The site on this DUF5072 domain-containing protein from Bacillota posed a mixed chemical problem. Aromatic and aliphatic side chains on its strands and a neighbouring loop offered a greasy surface, while several carboxylates lay close by. A binder had to cover the first without stranding the second away from water or a countercharge. All structures and binding outcomes described here were computed from models of the complex, and none was measured.

Target sequence: MIKKLSFIEVLEGIINLIELKTGKRCYDDIPINANLPFYFAEIIGQEPDPSKTMWKEKYYVNIHAFSEGGSSIHIYNTIQELEEAMTESITIKENYELIRQHPTGLQRILTEEDNIKHAVLGYEFLIMYGYKTKL

Starting design, a 90-residue minibinder: QRKIIRLFAKFLLRRGMSPSEILQRFFANRKGSKGQRRRRMKLLFEYLLAFFNRQSSSSGQQQSSSQQQSRRDRRQIRRLYRQLLRQLQQ

Here is the predicted structure of the unmutated complex.
Amino acid sequence: MIKKLSFIEVLEGIINLIELKTGKRCYDDIPINANLPFYFAEIIGQEPDPSKTMWKEKYYVNIHAFSEGGSSIHIYNTIQELEEAMTESITIKENYELIRQHPTGLQRILTEEDNIKHAVLGYEFLIMYGYKTKL
Amino acid sequence: QRKIIRLFAKFLLRRGMSPSEILQRFFANRKGSKGQRRRRMKLLFEYLLAFFNRQSSSSGQQQSSSQQQSRRDRRQIRRLYRQLLRQLQQ
Repeated sequence: MIKKLSFIEVLEGIINLIELKTGKRCYDDIPINANLPFYFAEIIGQEPDPSKTMWKEKYYVNIHAFSEGGSSIHIYNTIQELEEAMTESITIKENYELIRQHPTGLQRILTEEDNIKHAVLGYEFLIMYGYKTKL
Repeated sequence: QRKIIRLFAKFLLRRGMSPSEILQRFFANRKGSKGQRRRRMKLLFEYLLAFFNRQSSSSGQQQSSSQQQSRRDRRQIRRLYRQLLRQLQQ
């Protein structure tokens, strides 16, 4: 029986990379006691993408960046740090293989209440979770 | 802390989560002392009530059915909030 990588395990890999490379917190649940700037990661979709020889699953992720809004430079720096961090590959559980990790784009930047800036960046992860058996 | 609670309450509302679901989601987070948890639930409840009040008045005036629904929604979240606070005392 071959198991896909769980959403929790995908999010752990993303959070660990972002926190290690940016020095900012990244959350996957309500960020109690968060300090600006911070990131929030969520899986927004998944779909199968097998080949003839491999079982693969594609994960779509949004990463939200939040910063103080006293200057637009703050949100731009927060975005750039994320983009630079995401040029490196996430680490995932043994027995799984990251086939592809790439950005799908900056979707928008908006101003929230309390003069907080909010950016949404998309990412796609293709993960192999087993080889197909031929008889 | 107050800014973050408002930020994420609005974020979840935009995504279609009901106020009752939002209350329960914040309540499920057990970080902090009982006092800290009680305070954030109070801040969340106050924000959600204010949100309903702004919605019911933002169009100038709505038909009476929309105002009645807003009152029902406020009563419902108030009952849930009181229930959750009682659980937190234990």

Helix 1 of the binder supplied most of the starting interface. Its I4, L7, F8 and F11 covered a target patch that included P31, F38, F40 and F66, while R6, K10, R14 and R15 paired with the target's D114, E113, E112 and E42, respectively. Helix 2 lay along the target loop from D29 to I32. Each step made substitutions in the template, meaning the best design so far, and was compared with it.

The first step, S70L/R74Q, was predicted to be neutral for binding. Both positions sat in binder helix 4, and neither held a steady target contact before or after. Adding a hydrophobic side chain and removing a charge probably mattered little so far from the interface. The starting design remained the template.

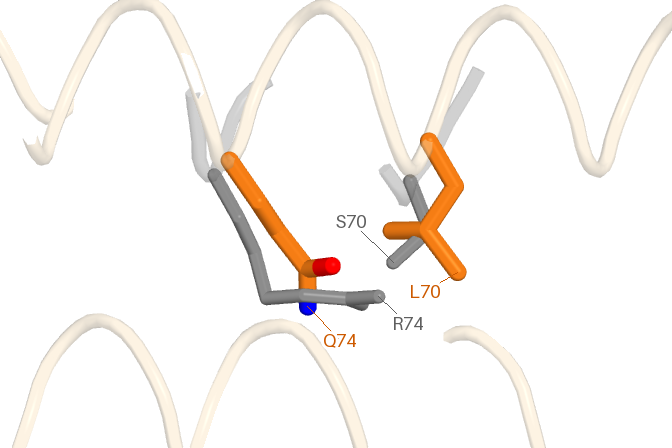
Close-up of S70L/R74Q, with no target residue near enough to draw; in the close-ups, old side chains are gray, new ones orange and target residues blue. Here and below, any dashes link polar atoms that lie close in one sampled model; the text counts only contacts that most of the models share.

F8E/R14Q was a probable impairment, and a large one. Binder F8 had rested against the target's P31, F38, F40 and F66, and R14 had formed a salt bridge with target E112. The variant could not be placed reliably on the target. Putting a carboxylate in a hydrophobic patch was a likely cause, although the loss of the R14 charge may have added to it.

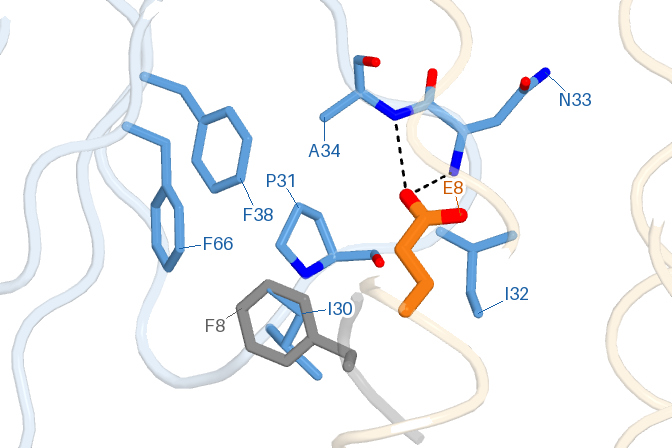
F8E beside target residues I30, P31, I32, F38 and F66.

There was reason to expect stronger binding from K10R/N29K. In helix 1, K10 had paired only with target E113, whereas R10 formed salt bridges with E112, E113 and D114. The broad guanidinium group of arginine is well suited to bridging clustered carboxylates. In helix 2, K29 kept the contact that N29 had made with target I32. The interface also shifted, with binder I4 leaving the target's P31 and F38 for I32 and N33. Neither substitution was tested alone, so the credit was shared, and both were carried into the new template.

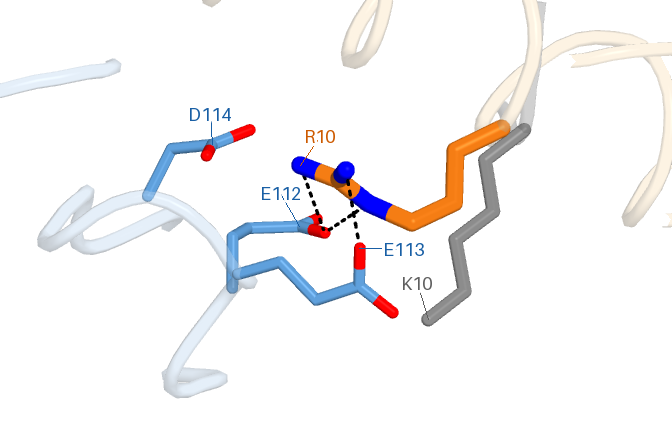
K10R with target residues E112, E113 and D114.

The predicted effect of R15V/K29P was much weaker engagement than the template's, and no dependable complex emerged. Valine could not replace the salt bridge from binder R15 to target E42. Proline removed the lysine lying against target I32 and may also have distorted helix 2, since it lacks a backbone amide hydrogen.

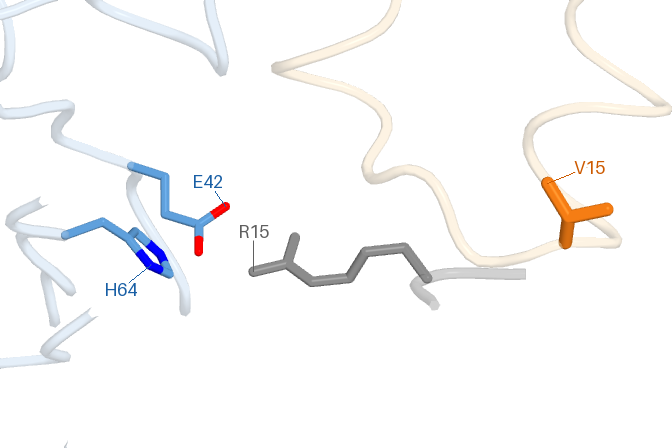
R15V near target E42 and H64, with the variant laid onto the earlier design's pose.

With R15Y/F26I in place, the target was predicted to be engaged far less well. Y15 only grazed the target's E42 and H64, and the salt bridge was gone. In helix 2, F26 had lain against target I32, while the smaller I26 met I30 instead. Binder I4 and F8 moved back toward target F38, as in the starting design. Lost charge pairing and altered loop packing were both plausible causes.

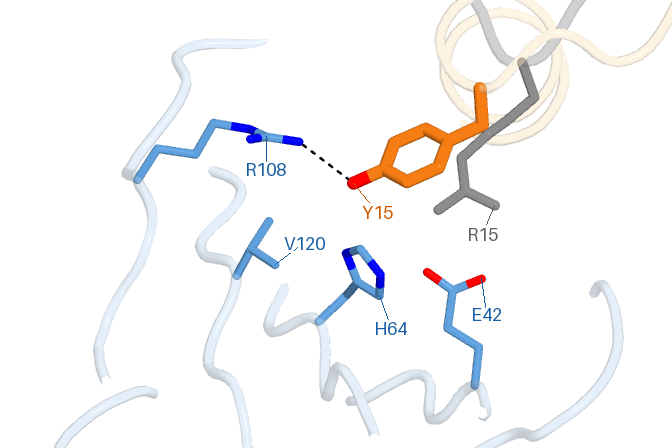
R15Y among target residues E42, H64, R108 and V120.

For binding, F11H/R14H was computed to be strongly detrimental. Binder F11 had filled a site formed by the target's I30, F40, H64 and H118. H11 gave up that packing for a hydrogen bond to target E42, and H14 did not maintain the arginine's contact with target E112. Histidine is more polar than phenylalanine, shorter than arginine and usually uncharged, so it probably served neither role well.

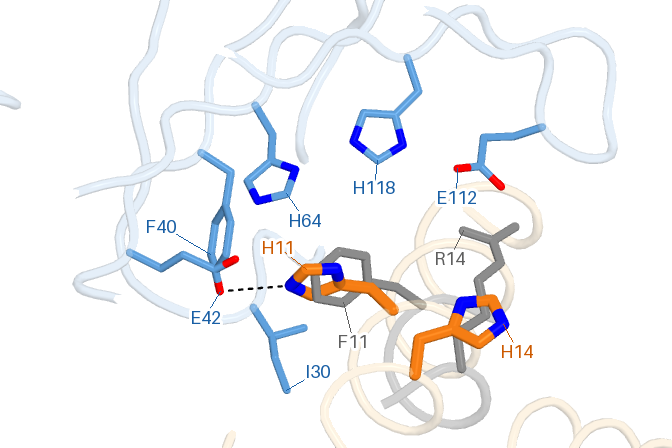
F11H/R14H with target residues I30, F40, E42, H64, E112 and H118.

L7H/L12Y came out as a probable severe impairment, with no trustworthy binding arrangement. In the template, binder L7 sat against the target's I30, F66 and E112, and L12 also touched I30. A polar ring at position 7 and a bulky one at 12 may each have spoiled the close fit around that isoleucine.

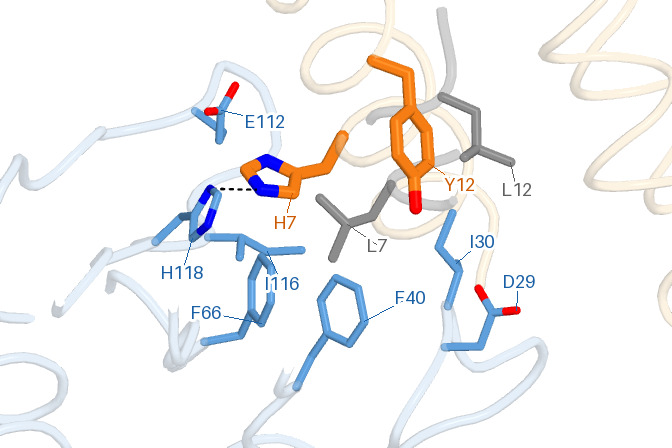
L7H/L12Y near target residues I30, F40, F66, E112 and I116.

F11Y/R15Y was expected to make binding much weaker, and the model settled on no convincing complex. Tyrosine kept the ring at binder position 11 but added a hydroxyl that may have had neither room nor a partner among the target's I30, F40, H64 and H118. R15Y again removed the charge facing target E42, so the hydroxyl's own cost remained unknown.

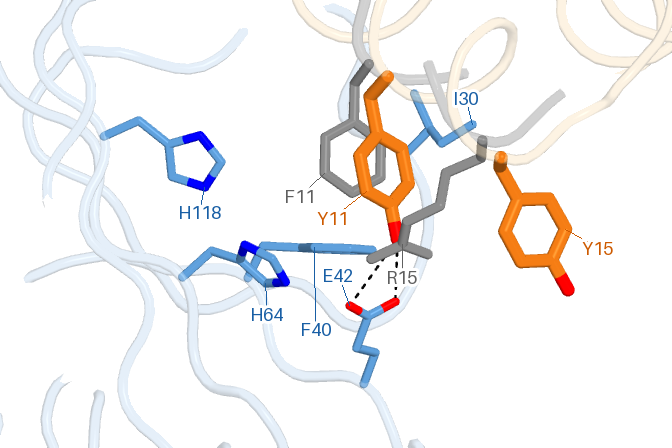
F11Y/R15Y with target residues I30, F40, E42, H64 and H118.

Under I5E/L12P, modelled engagement fell far below the template's, and the binder's position became uncertain. Binder I5 and L12 had covered the target's I32 and I30, respectively. Glutamate put a charge beside a hydrophobic loop residue, and proline probably disrupted the helix that carried most of the interface.

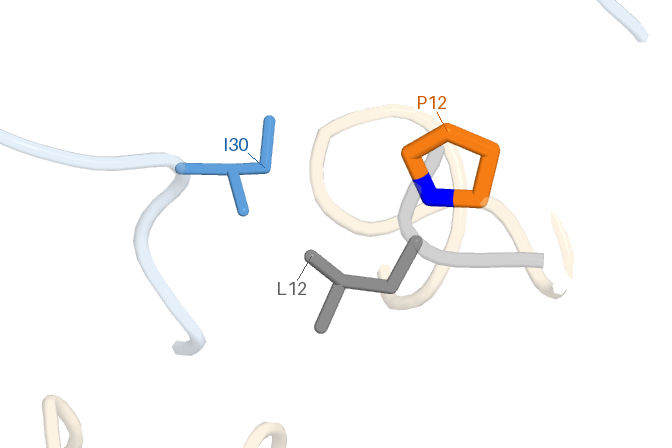
L12P beside target I30, with the variant laid onto the earlier design's pose.

With R15I/R40L, the binder was predicted to hold the target much less well. Neither new side chain made a steady target contact. R40, in helix 3, had only brushed target N33, whereas R15 had paired with target E42, which made position 15 the likelier source of the loss. Binder I4 again left the target's I32 and N33 for F38.

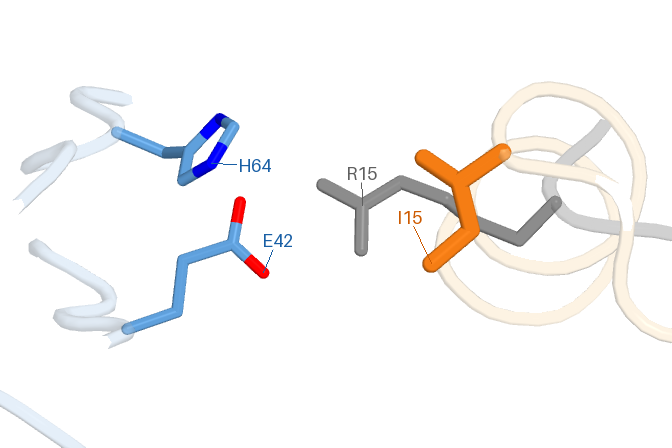
R15I near target E42 and H64.

In the prediction, R10N/R40K was neutral. Binder N10 lost the arginine's salt bridges and only skimmed target E112, while K40 stayed marginal at target N33. Binder R6 also lost its pairing with target E113, although Y47 in helix 3 gained contact there. The contacts did not fully explain this tolerance, which cautioned against crediting the earlier gain to R10's salt bridges alone. The template kept both arginines.

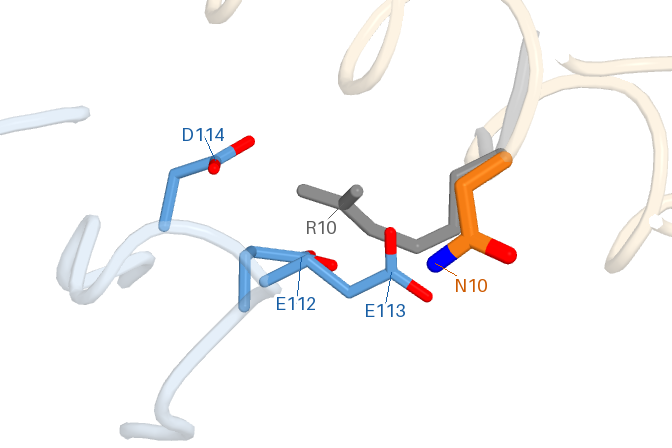
R10N with target residues E112, E113 and D114.

L7I/R10S was a likely major impairment and yielded no reliable placement. Serine was too short to span the target's E112, E113 and D114 as R10 had, but asparagine had just been tolerated there. Suspicion therefore fell more on binder position 7, where isoleucine branches nearer the backbone than leucine and may have fitted poorly against the target's I30 and F66.

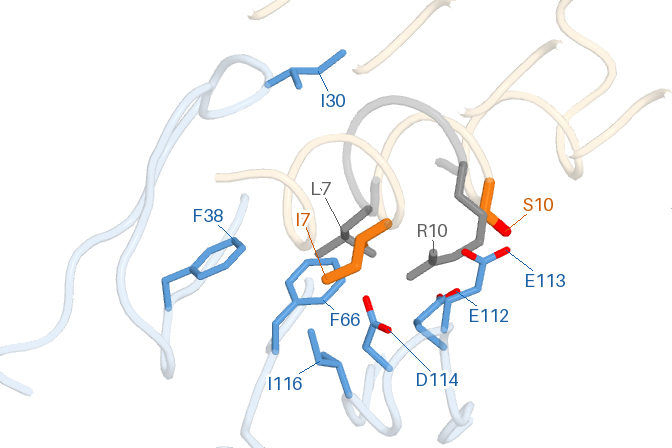
L7I/R10S among target residues I30, F66, E112, E113 and D114.

There were grounds to expect weaker binding from R10I/K31R. Like asparagine, I10 made only a glancing contact with target E112, and binder R6 lost its salt bridge to target E113. In the loop after helix 2, R31 gave up the contact that K31 had made with target I32. That loss, or a nonpolar side chain facing carboxylates, could have separated this result from the neutral one with asparagine.

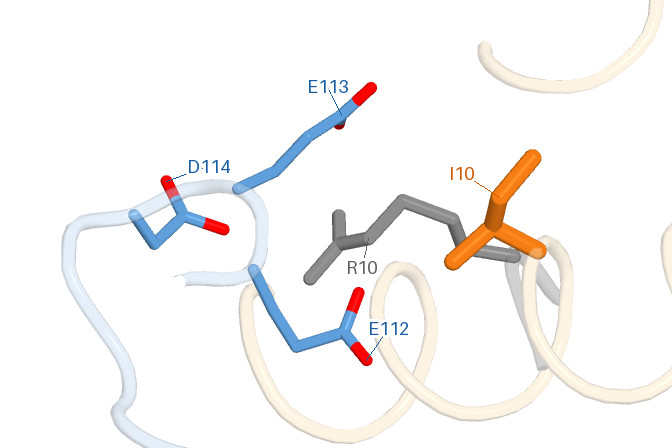
R10I with target residues E112, E113 and D114.

L7F/L12K greatly reduced predicted engagement and left the complex poorly defined. Phenylalanine kept binder position 7 hydrophobic but may have crowded the target's I30 and F66, while lysine brought a charge to the leucine site beside target I30. Every replacement of L7 so far had fared badly, though always alongside another substitution.

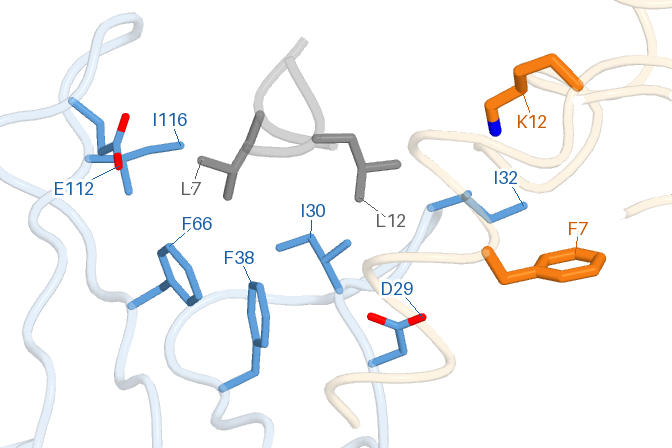
L7F/L12K near target residues D29, I30, F66 and E112, with the variant laid onto the earlier design's pose.

With R15M/K31R, the target was expected to be bound far more weakly, and no credible arrangement was found. Methionine offered length and flexibility at binder position 15 but no charge for target E42, a lack it shared with valine, tyrosine and isoleucine. K31R also changed a side chain that had touched target I32, but had accompanied a smaller loss in its other pairing.

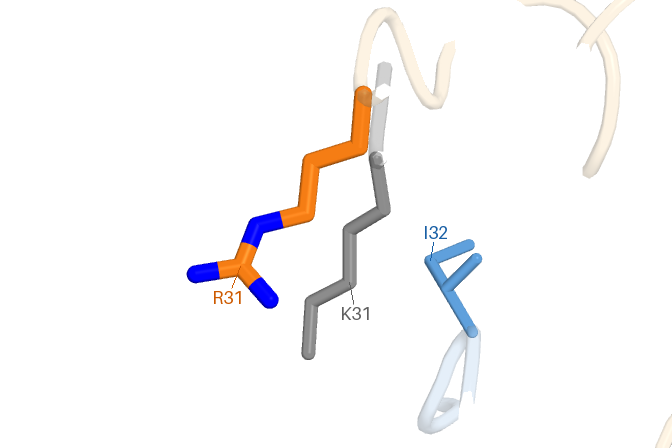
K31R beside target I32.

K3M/K31A was predicted to be detrimental to binding. Near the start of helix 1, K3 had formed a salt bridge with target E68 and lain against target D114 and I116. M3 kept those last contacts and added target L36, but lost the salt bridge. A31 scarcely reached target I32, and binder I4 and I5 lost contact with it. The added nonpolar contact apparently did not repay these losses.

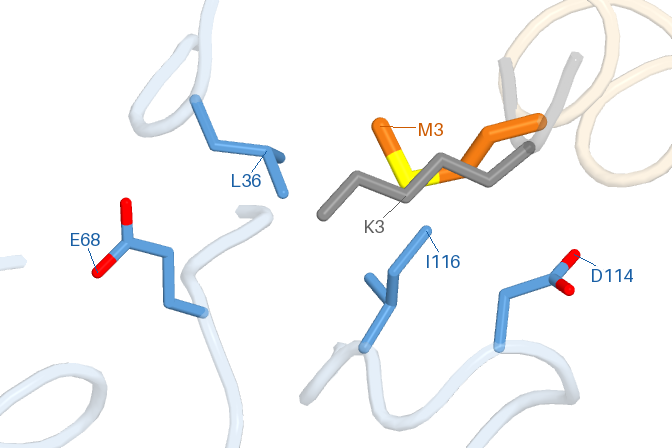
K3M among target residues L36, E68, D114 and I116.

K3R/R30V was a probable improvement. Binder R3 preserved the salt bridge to target E68 and added a hydrogen bond to the backbone of target D114, though it no longer lay against I116. In the binder loop, R30 had made no steady contact, and V30 lightly touched target I32, which binder I5 now left. The extra hydrogen-bonding capacity of arginine was a plausible explanation, but no variant separated the two substitutions. Both entered the template.

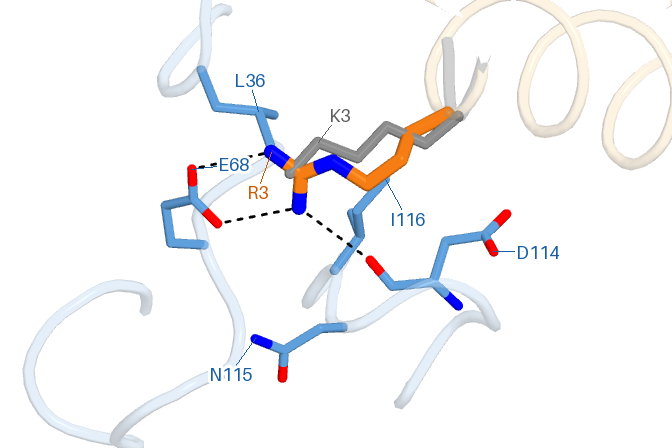
K3R with target residues L36, E68, D114, N115 and I116.

The models gave reason to expect weaker binding from Y47Q/L49A, both in helix 3. Binder Y47 had hydrogen-bonded to target E113, and the shorter Q47 made no steady contact. Binder R6 lost its salt bridge to the same glutamate, and I4 and F8 shifted toward target P31. Position 49 had no steady target contact in either form, so any effect there was probably through the binder's own packing. The template was unchanged.

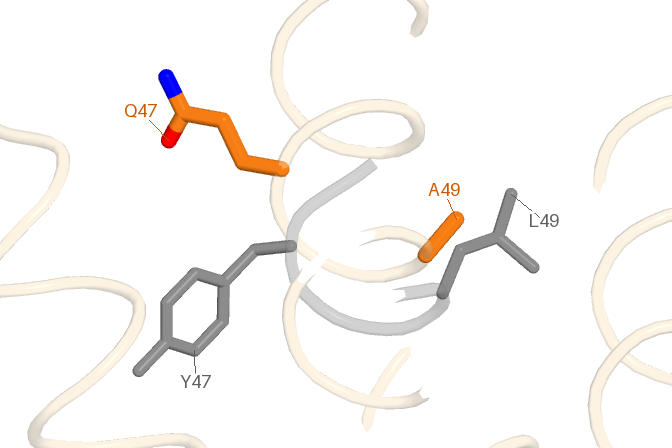
Y47Q/L49A, with the old binder laid onto the new pose and no target residue near enough to draw.

The best design overall carried K3R/K10R/N29K/R30V. It was predicted to bind far better than the starting design, with a confidently modelled interface.

Final sequence: QRRIIRLFARFLLRRGMSPSEILQRFFAKVKGSKGQRRRRMKLLFEYLLAFFNRQSSSSGQQQSSSQQQSRRDRRQIRRLYRQLLRQLQQ

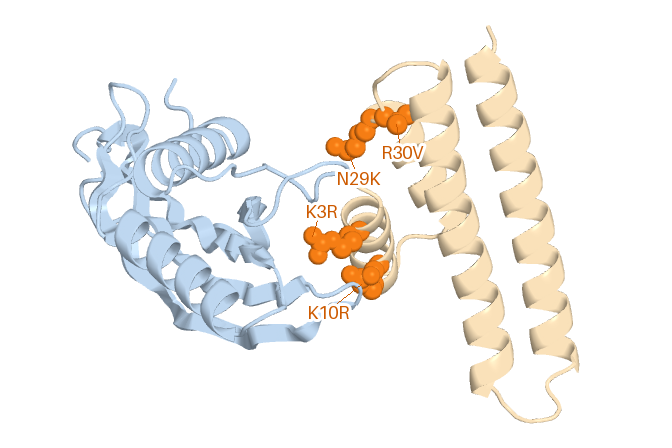
The whole final complex, with the target in pale blue, the binder in pale orange and side chains that differ from the start as orange spheres.

Taken together, the predictions favored a helix with a closely fitted hydrophobic face and basic edges, although every position was judged from paired substitutions. Binder L7 suited the target's I30 and F66, F11 suited the site between target F40, H64 and H118, and I4, F8, L12, F26 and K29 covered the target loop around I30 and I32. At the edges, the models favored arginine at binder position 3 for target E68 and, most consistently, at 15 for target E42. Binder R6, R10, R14 and Y47 served the target's acidic stretch from E112 to D114, with position 10 also accepting asparagine. The changes to avoid were polar or reshaped side chains on the hydrophobic face, proline in the contacting helices, and loss of the positive charge opposite target E42.